User: What is the target, and where does the binder sit on it?

Advisor: It is an acyl carrier protein from an unclassified Streptomyces. The site is a mostly helical surface, with greasy side chains flanked by acidic ones and by loops.

User: These are the starting sequences.

Target: MTQSGWPDAFERIVRAHATALTDEDALEPQAALFDLGLDSLGMISLLVDVEVEFGVTLPQDALGAETFATPERLWNAVGAASHGE

Binder, a 63-residue minibinder: SPRLREKLIRELSRLVLKELRPELKRIAAEFKADPKYGGEEWVFPFLPEARSIIRQRAAEKLQ

Modelled complex:
Amino acid sequence: MTQSGWPDAFERIVRAHATALTDEDALEPQAALFDLGLDSLGMISLLVDVEVEFGVTLPQDALGAETFATPERLWNAVGAASHGE
Amino acid sequence: SPRLREKLIRELSRLVLKELRPELKRIAAEFKADPKYGGEEWVFPFLPEARSIIRQRAAEKLQ
Repeated sequence: MTQSGWPDAFERIVRAHATALTDEDALEPQAALFDLGLDSLGMISLLVDVEVEFGVTLPQDALGAETFATPERLWNAVGAASHGE
Repeated sequence: SPRLREKLIRELSRLVLKELRPELKRIAAEFKADPKYGGEEWVFPFLPEARSIIRQRAAEKLQ
């Protein structure tokens, strides 16, 4: 369980694509993912990985810059997709 | 079953992404170099299509 309220699996996935984030750095809920080193390919990979890991399909209106701006926004979208089907 | 098939397609999407990585890197560099597309943000309008292509290719691996 992480301090930020998301599962360890989510943190592992985001850290795998956040190339500017070191093991000593906390993954802050409001950190800009682009500032953590995610590029365009990283965003595609991140989408695939979270959908596989959590068994969800994010709705098309969630596939935008706002959802992928921060870890918190992405996790909220994953949670919403899990509960909304 | 439809649920198992969907799960397998999702799992195979990681493999498809790995296979497509060189082409995706080439495409990303082309968009990044084009001032019309705003650097790295070009990806978001295309995420639905990218996901669809990846999942379609994953489904083809089941056949």

How do they meet?

Advisor: The binder's first helix runs along the target's Leu41, Val48 and Val52, while its second covers Phe34, Met43, Ile44 and Phe68. Nothing here is measured: every structure and outcome comes from a structure prediction model. Each mutant is compared with the template, the best design so far.

User: Were the binder to carry Arg14Glu, how would it fare?

Advisor: Likely worse than the template. Arg14, in the first helix, forms a salt bridge with the target's Asp49 and rests on Val52. Glutamate gives up both and puts a negative charge beside Asp49, which probably repels it.

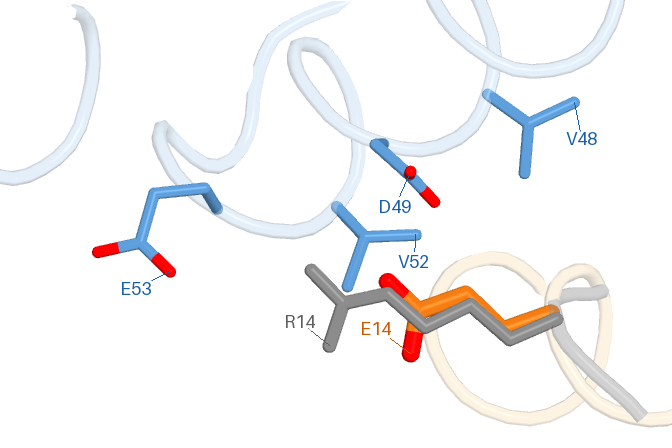
Arg14Glu near the target's Asp49 and Val52, with the old side chain gray, the new one orange and target residues blue. Dashes in these pictures mark polar contacts in a single prediction; the text follows the consensus of the predictions, so the two can differ.

User: Does Ser13Tyr with Arg14Glu improve binding?

Advisor: No, predicted binding is far worse. Ser13 only grazes the target's Val48, and the mutant cannot be placed reliably at all. A bulky ring may add crowding to the charge mismatch, but there are no dependable contacts to show it.

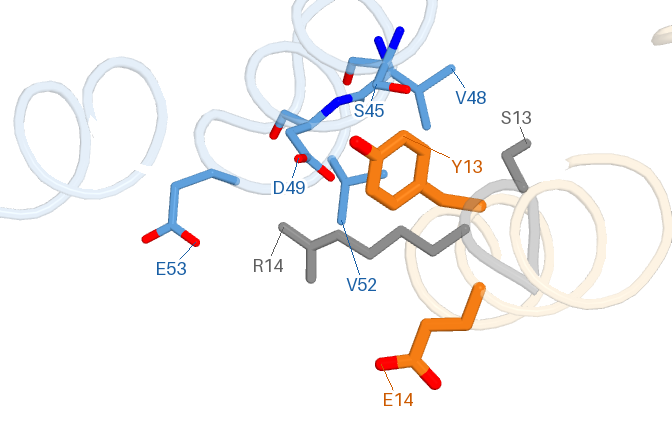
Ser13Tyr and Arg14Glu laid onto the template's pose, near the target's Val48 and Asp49.

User: Does Arg10Met with Arg55Lys impair binding?

Advisor: Yes, it is predicted to. In the first helix, Arg10 lies against the target's Glu51, Val52 and Gly55, whereas methionine touches only Val52. In the second, Lys55 keeps the salt bridge to Glu51 but drops the hydrogen bond to Thr57. Either loss could be responsible.

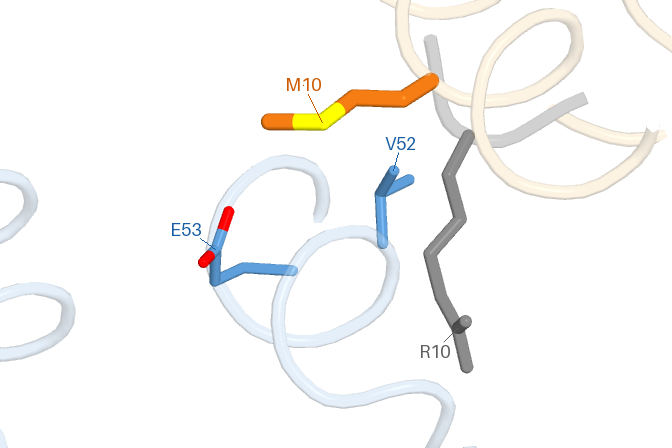
Arg10Met near the target's Val52 and Glu53, with the old binder laid onto the new pose.

User: Is the Arg14Tyr mutant a stronger binder or a weaker one?

Advisor: A weaker one, by prediction. Tyrosine lies against the target's Asp49 and Val52 but cannot form the salt bridge, and the binder's Glu41 leaves Phe34. Packing apparently does not replace the positive charge.

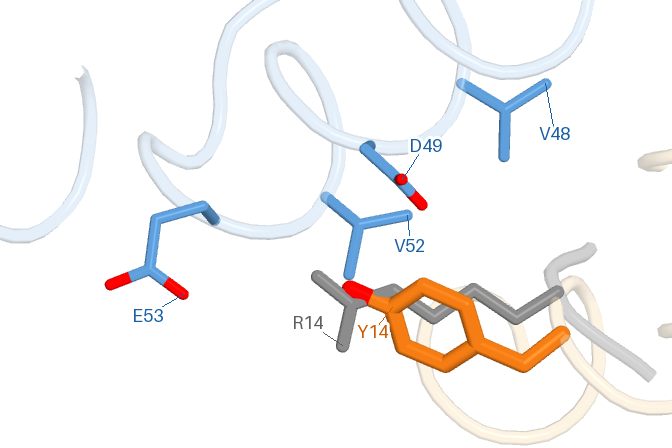
Arg14Tyr beside the target's Asp49 and Val52.

User: Does Lys25Glu with Arg51His bind less well than the template?

Advisor: No, it is predicted to bind far better, and becomes the template. Position 25, in the first helix, touches the target's Leu41 either way. His51, in the second, trades arginine's salt bridge to Glu51 and hydrogen bond to the Leu58 backbone for a hydrogen bond to Glu51. It still rests on the target's Leu47 and adds Leu63.

Elsewhere, the binder's Glu6 bonds to Thr57, and Arg10 to the Gly55 backbone and Glu85, while Glu40 loses its backbone-mediated bonds with Ser40. The compact ring may let the binder settle differently, but neither mutation can be credited alone.

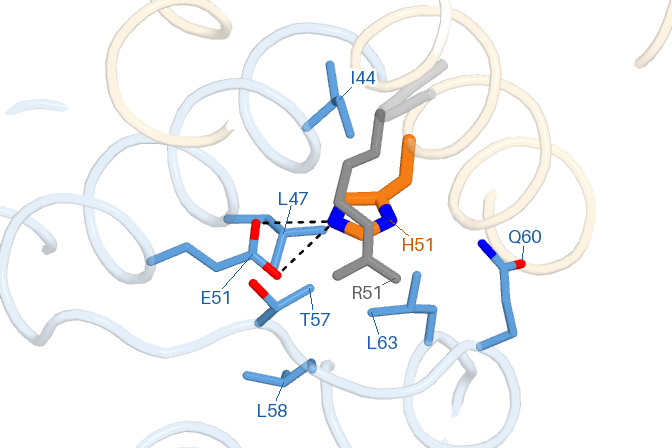
Arg51His among the target's Leu47, Glu51, Leu58 and Leu63.

User: How would Ala28Leu fare against this template?

Advisor: Likely worse. Ala28, in the first helix, just brushes the target's Ser40, and leucine presses on both Ser40 and Leu41. However, the binder's Arg10 loses Glu85 and its Val43 loses Phe34, so the extra bulk may shift the pose.

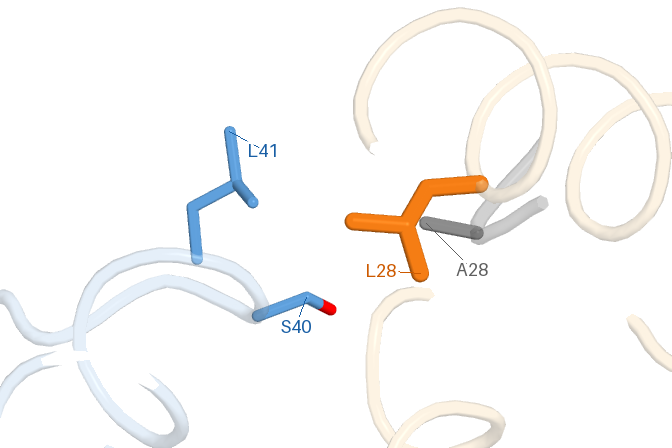
Ala28Leu beside the target's Ser40 and Leu41.

User: Does Arg55Glu improve binding?

Advisor: No, the model makes it far worse. Arg55 now rests on the target's Thr57, and glutamate brings a like charge close to Glu51. The binder's Glu6 and Arg10 also lose their hydrogen bonds to Thr57, suggesting that repulsion unsettles the whole patch.

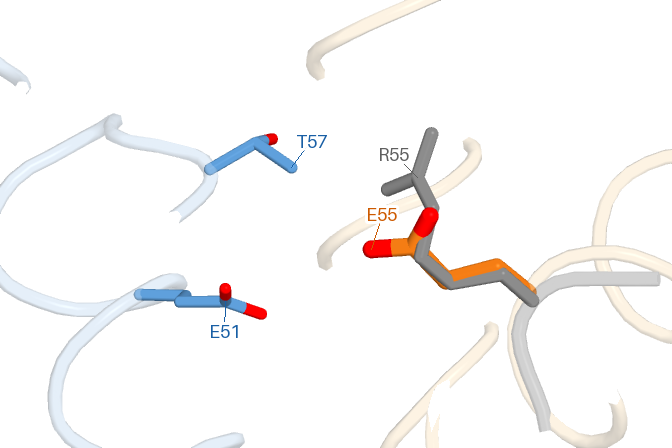
Arg55Glu near the target's Glu51 and Thr57.

User: Does Ala28Thr with Phe44Trp impair binding?

Advisor: Yes, modelled binding suffers. Thr28 hardly reaches the target. In the second helix, Trp44 keeps phenylalanine's contacts with the target's Gly64 and Ala65 but exchanges Phe34 for Met43 and Phe68. The binder's Val43, Phe46 and Leu47 each lose a contact, although Leu47 gains Leu63. The larger ring may displace its neighbors, but threonine could contribute too.

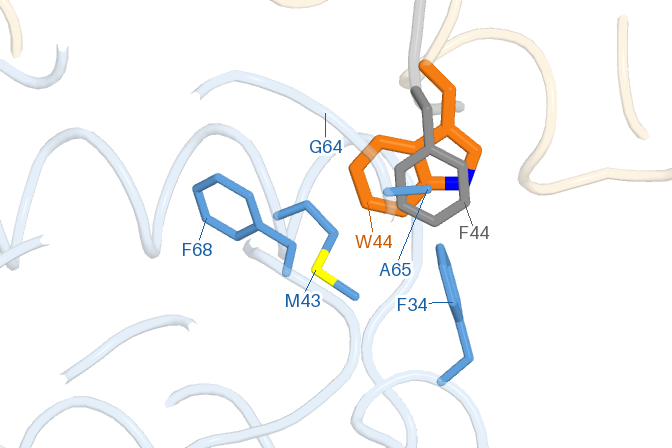
Phe44Trp among the target's Phe34, Met43, Ala65 and Phe68.

User: Is Arg10Asn with Phe46Leu stronger or weaker?

Advisor: Far weaker, in the prediction. Asn10 bonds to the target's backbone at Glu51 and Val56, but lacks arginine's links to Gly55, Thr57 and Glu85. Phe46, in the second helix, covers Ser40 and Leu41, where leucine finds no lasting contact. Both shorter side chains may fall short of their partners.

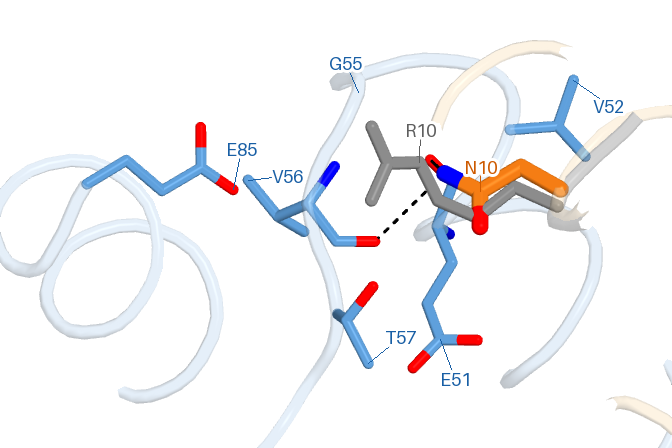
Arg10Asn near the target's Glu51, Gly55, Val56, Thr57 and Glu85.

User: Does the Glu40Arg mutant bind less well?

Advisor: No, it is expected to bind better, and is the new template. This residue in the binder's loop still lies on the target's Phe34 and gains a salt bridge with Asp35, although Arg10 loses Glu85. A positive charge plausibly suits this acidic edge.

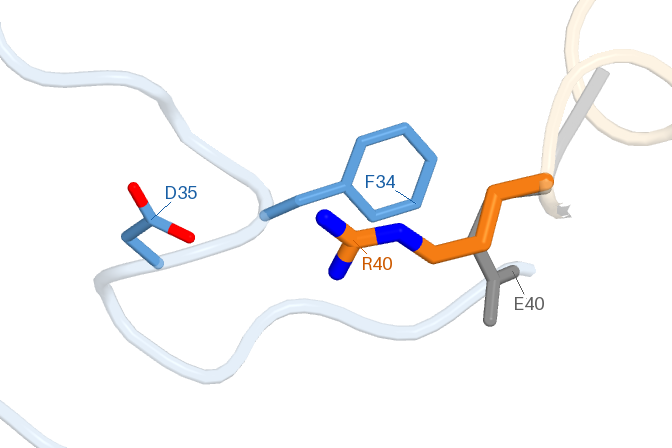
Glu40Arg beside the target's Phe34 and Asp35.

User: Were the binder to carry Trp42Thr and Leu47Ser, how would it fare?

Advisor: Likely far worse. Both sit in the second helix. Trp42 rests on the target's Ser40, whereas threonine merely skims Phe34 and Ala65. The binder's Leu47 nestles against Met43, Ile44 and Phe68, and serine holds none of them. Arg40, Val43 and Phe44 also come off the target's Phe34. Together, these small polar residues probably leave the hydrophobic center unfilled.

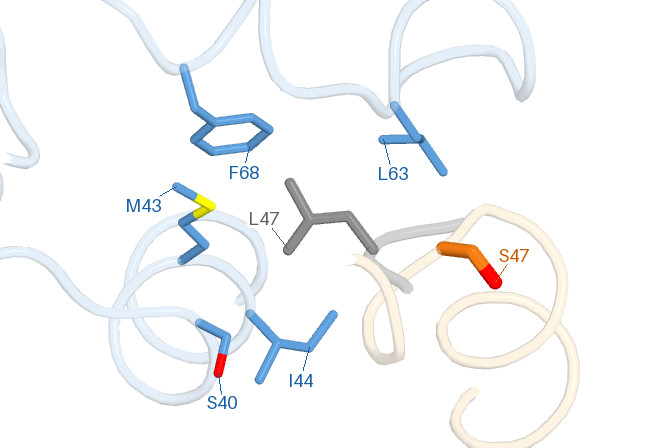
Leu47Ser facing the target's Met43, Ile44 and Phe68.

User: Does Phe46Thr improve binding?

Advisor: No, computed binding is far worse. Like leucine earlier, threonine fails to hold the target's Ser40 and Leu41. A few contacts form nearby, but the binder's Val43 leaves Phe34 and its Ile54 leaves Ile44. The ring's reach seems important.

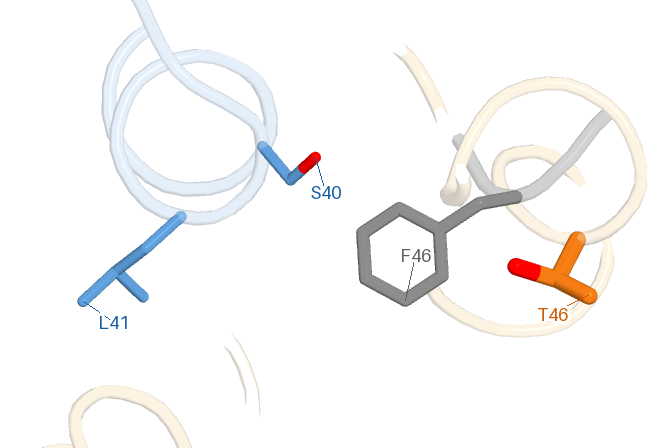
Phe46Thr near the target's Ser40 and Leu41.

User: Does Ile54Val impair binding?

Advisor: No, predicted binding is about the same, and the template stays. Shortening this second-helix residue removes its contact with the target's Ile44, and the binder's Leu17 slips off Val48. Both contacts appear dispensable.

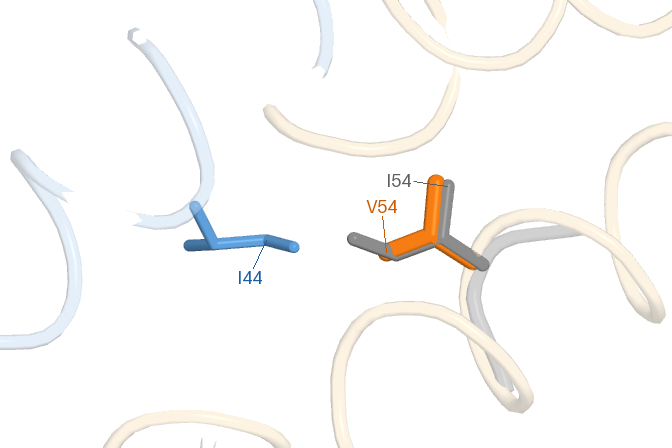
Ile54Val near the target's Ile44.

User: Is the Pro48Lys mutant stronger or weaker?

Advisor: Stronger, according to the model, so it becomes the template. Lysine keeps proline's backbone hydrogen bond to the target's Gln60 and its contact with Leu63, and also packs against Gln60. That added packing may help, as may removing a proline from the second helix.

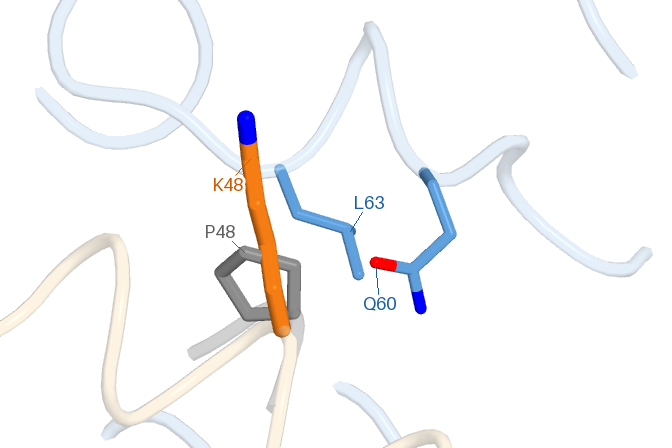
Pro48Lys beside the target's Gln60 and Leu63.

User: Does Arg14Tyr with Leu47Tyr bind less well?

Advisor: Yes, less well by prediction. Tyr14 touches the target's Val48 and Val52 and hydrogen-bonds to Asp49, but the salt bridge is gone. Tyr47 adds Phe34 and Ser40 to leucine's contacts, while the binder's His51 stops packing against Glu51. Arg14Tyr alone was already unfavorable, so Tyr47's own effect is unclear.

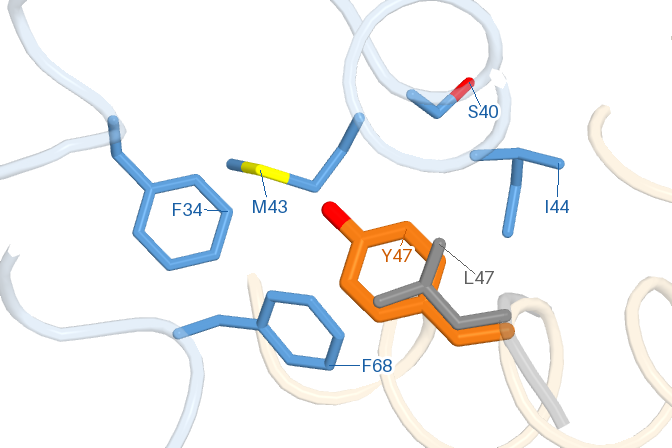
Leu47Tyr among the target's Phe34, Met43, Ile44 and Phe68.

User: How would Arg14Lys with Lys48Ile fare?

Advisor: Likely on par with the template, which is kept. Lys14 preserves the salt bridge with the target's Asp49 and the contact with Val52. Ile48 loses the backbone hydrogen bond but still lies against Gln60 and Leu63. This suggests that charge matters at 14 and packing at 48.

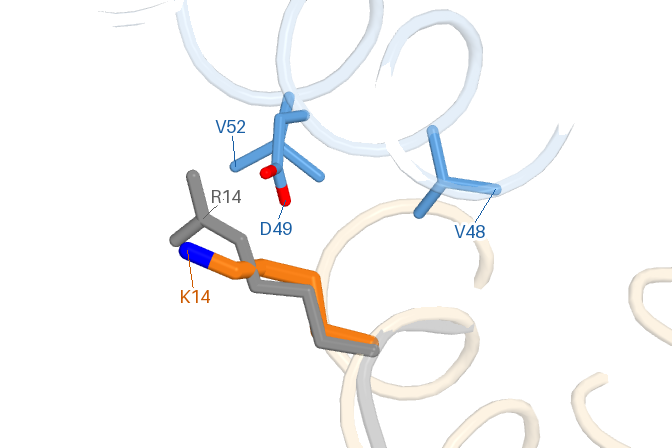
Arg14Lys beside the target's Asp49 and Val52.

User: Does Lys48Arg improve binding?

Advisor: No, it is predicted to be roughly neutral, and Lys48 stays. Arginine keeps lysine's contacts with the target's Gln60 and Leu63 and adds a hydrogen bond to the Leu63 backbone, with no evident benefit.

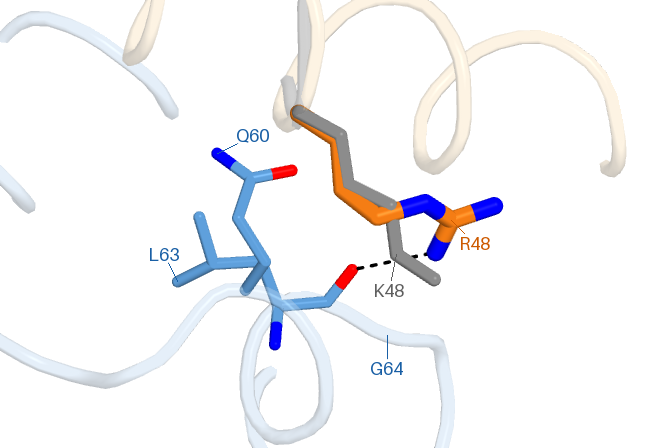
Lys48Arg near the target's Gln60, Leu63 and Gly64.

User: Which design is best overall?

Advisor: The one carrying Lys25Glu, Glu40Arg, Pro48Lys and Arg51His. It is predicted to bind far better than the starting design, with a confidently modelled interface.

Its sequence: SPRLREKLIRELSRLVLKELRPELERIAAEFKADPKYGGREWVFPFLKEAHSIIRQRAAEKLQ

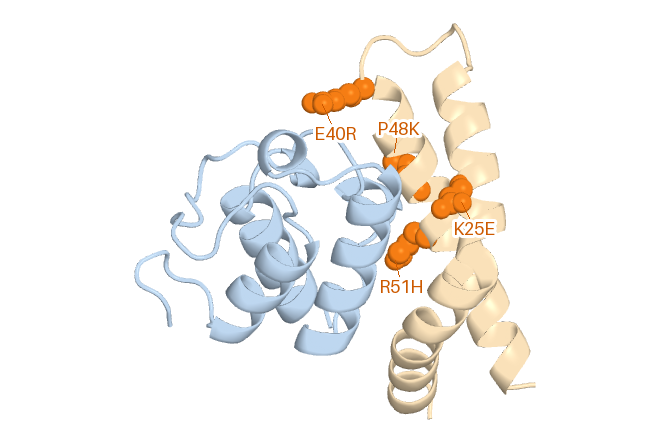
The final complex, with the target pale blue, the binder pale orange and side chains that differ from the start as orange spheres.

User: What does this target want from a binder?

Advisor: The predictions favor a hydrophobic center on the second helix. Phe46 over the target's Ser40 has the clearest support. Trp42, Phe44 and the binder's Leu47, which meets Met43, Ile44 and Phe68, also look worth keeping, though they were changed only in pairs.

Around that center, they favor a positive residue at binder position 14 facing Asp49, arginine at 10 along the Gly55 to Thr57 loop, and arginine at 55 beside Thr57. Arginine is also preferred to glutamate at 40, by Phe34, although its bridge to Asp35 is absent from the final model. His51 against the target's Glu51 and Leu63 is favored together with Glu25. Position 48 seems to want a side chain that covers Gln60 and Leu63, such as lysine, arginine or isoleucine, and position 54 tolerates valine.

They disfavor acidic residues facing the target's Asp49 or Glu51, small polar residues in the center, and extra bulk at binder position 28, even where that bulk adds contacts.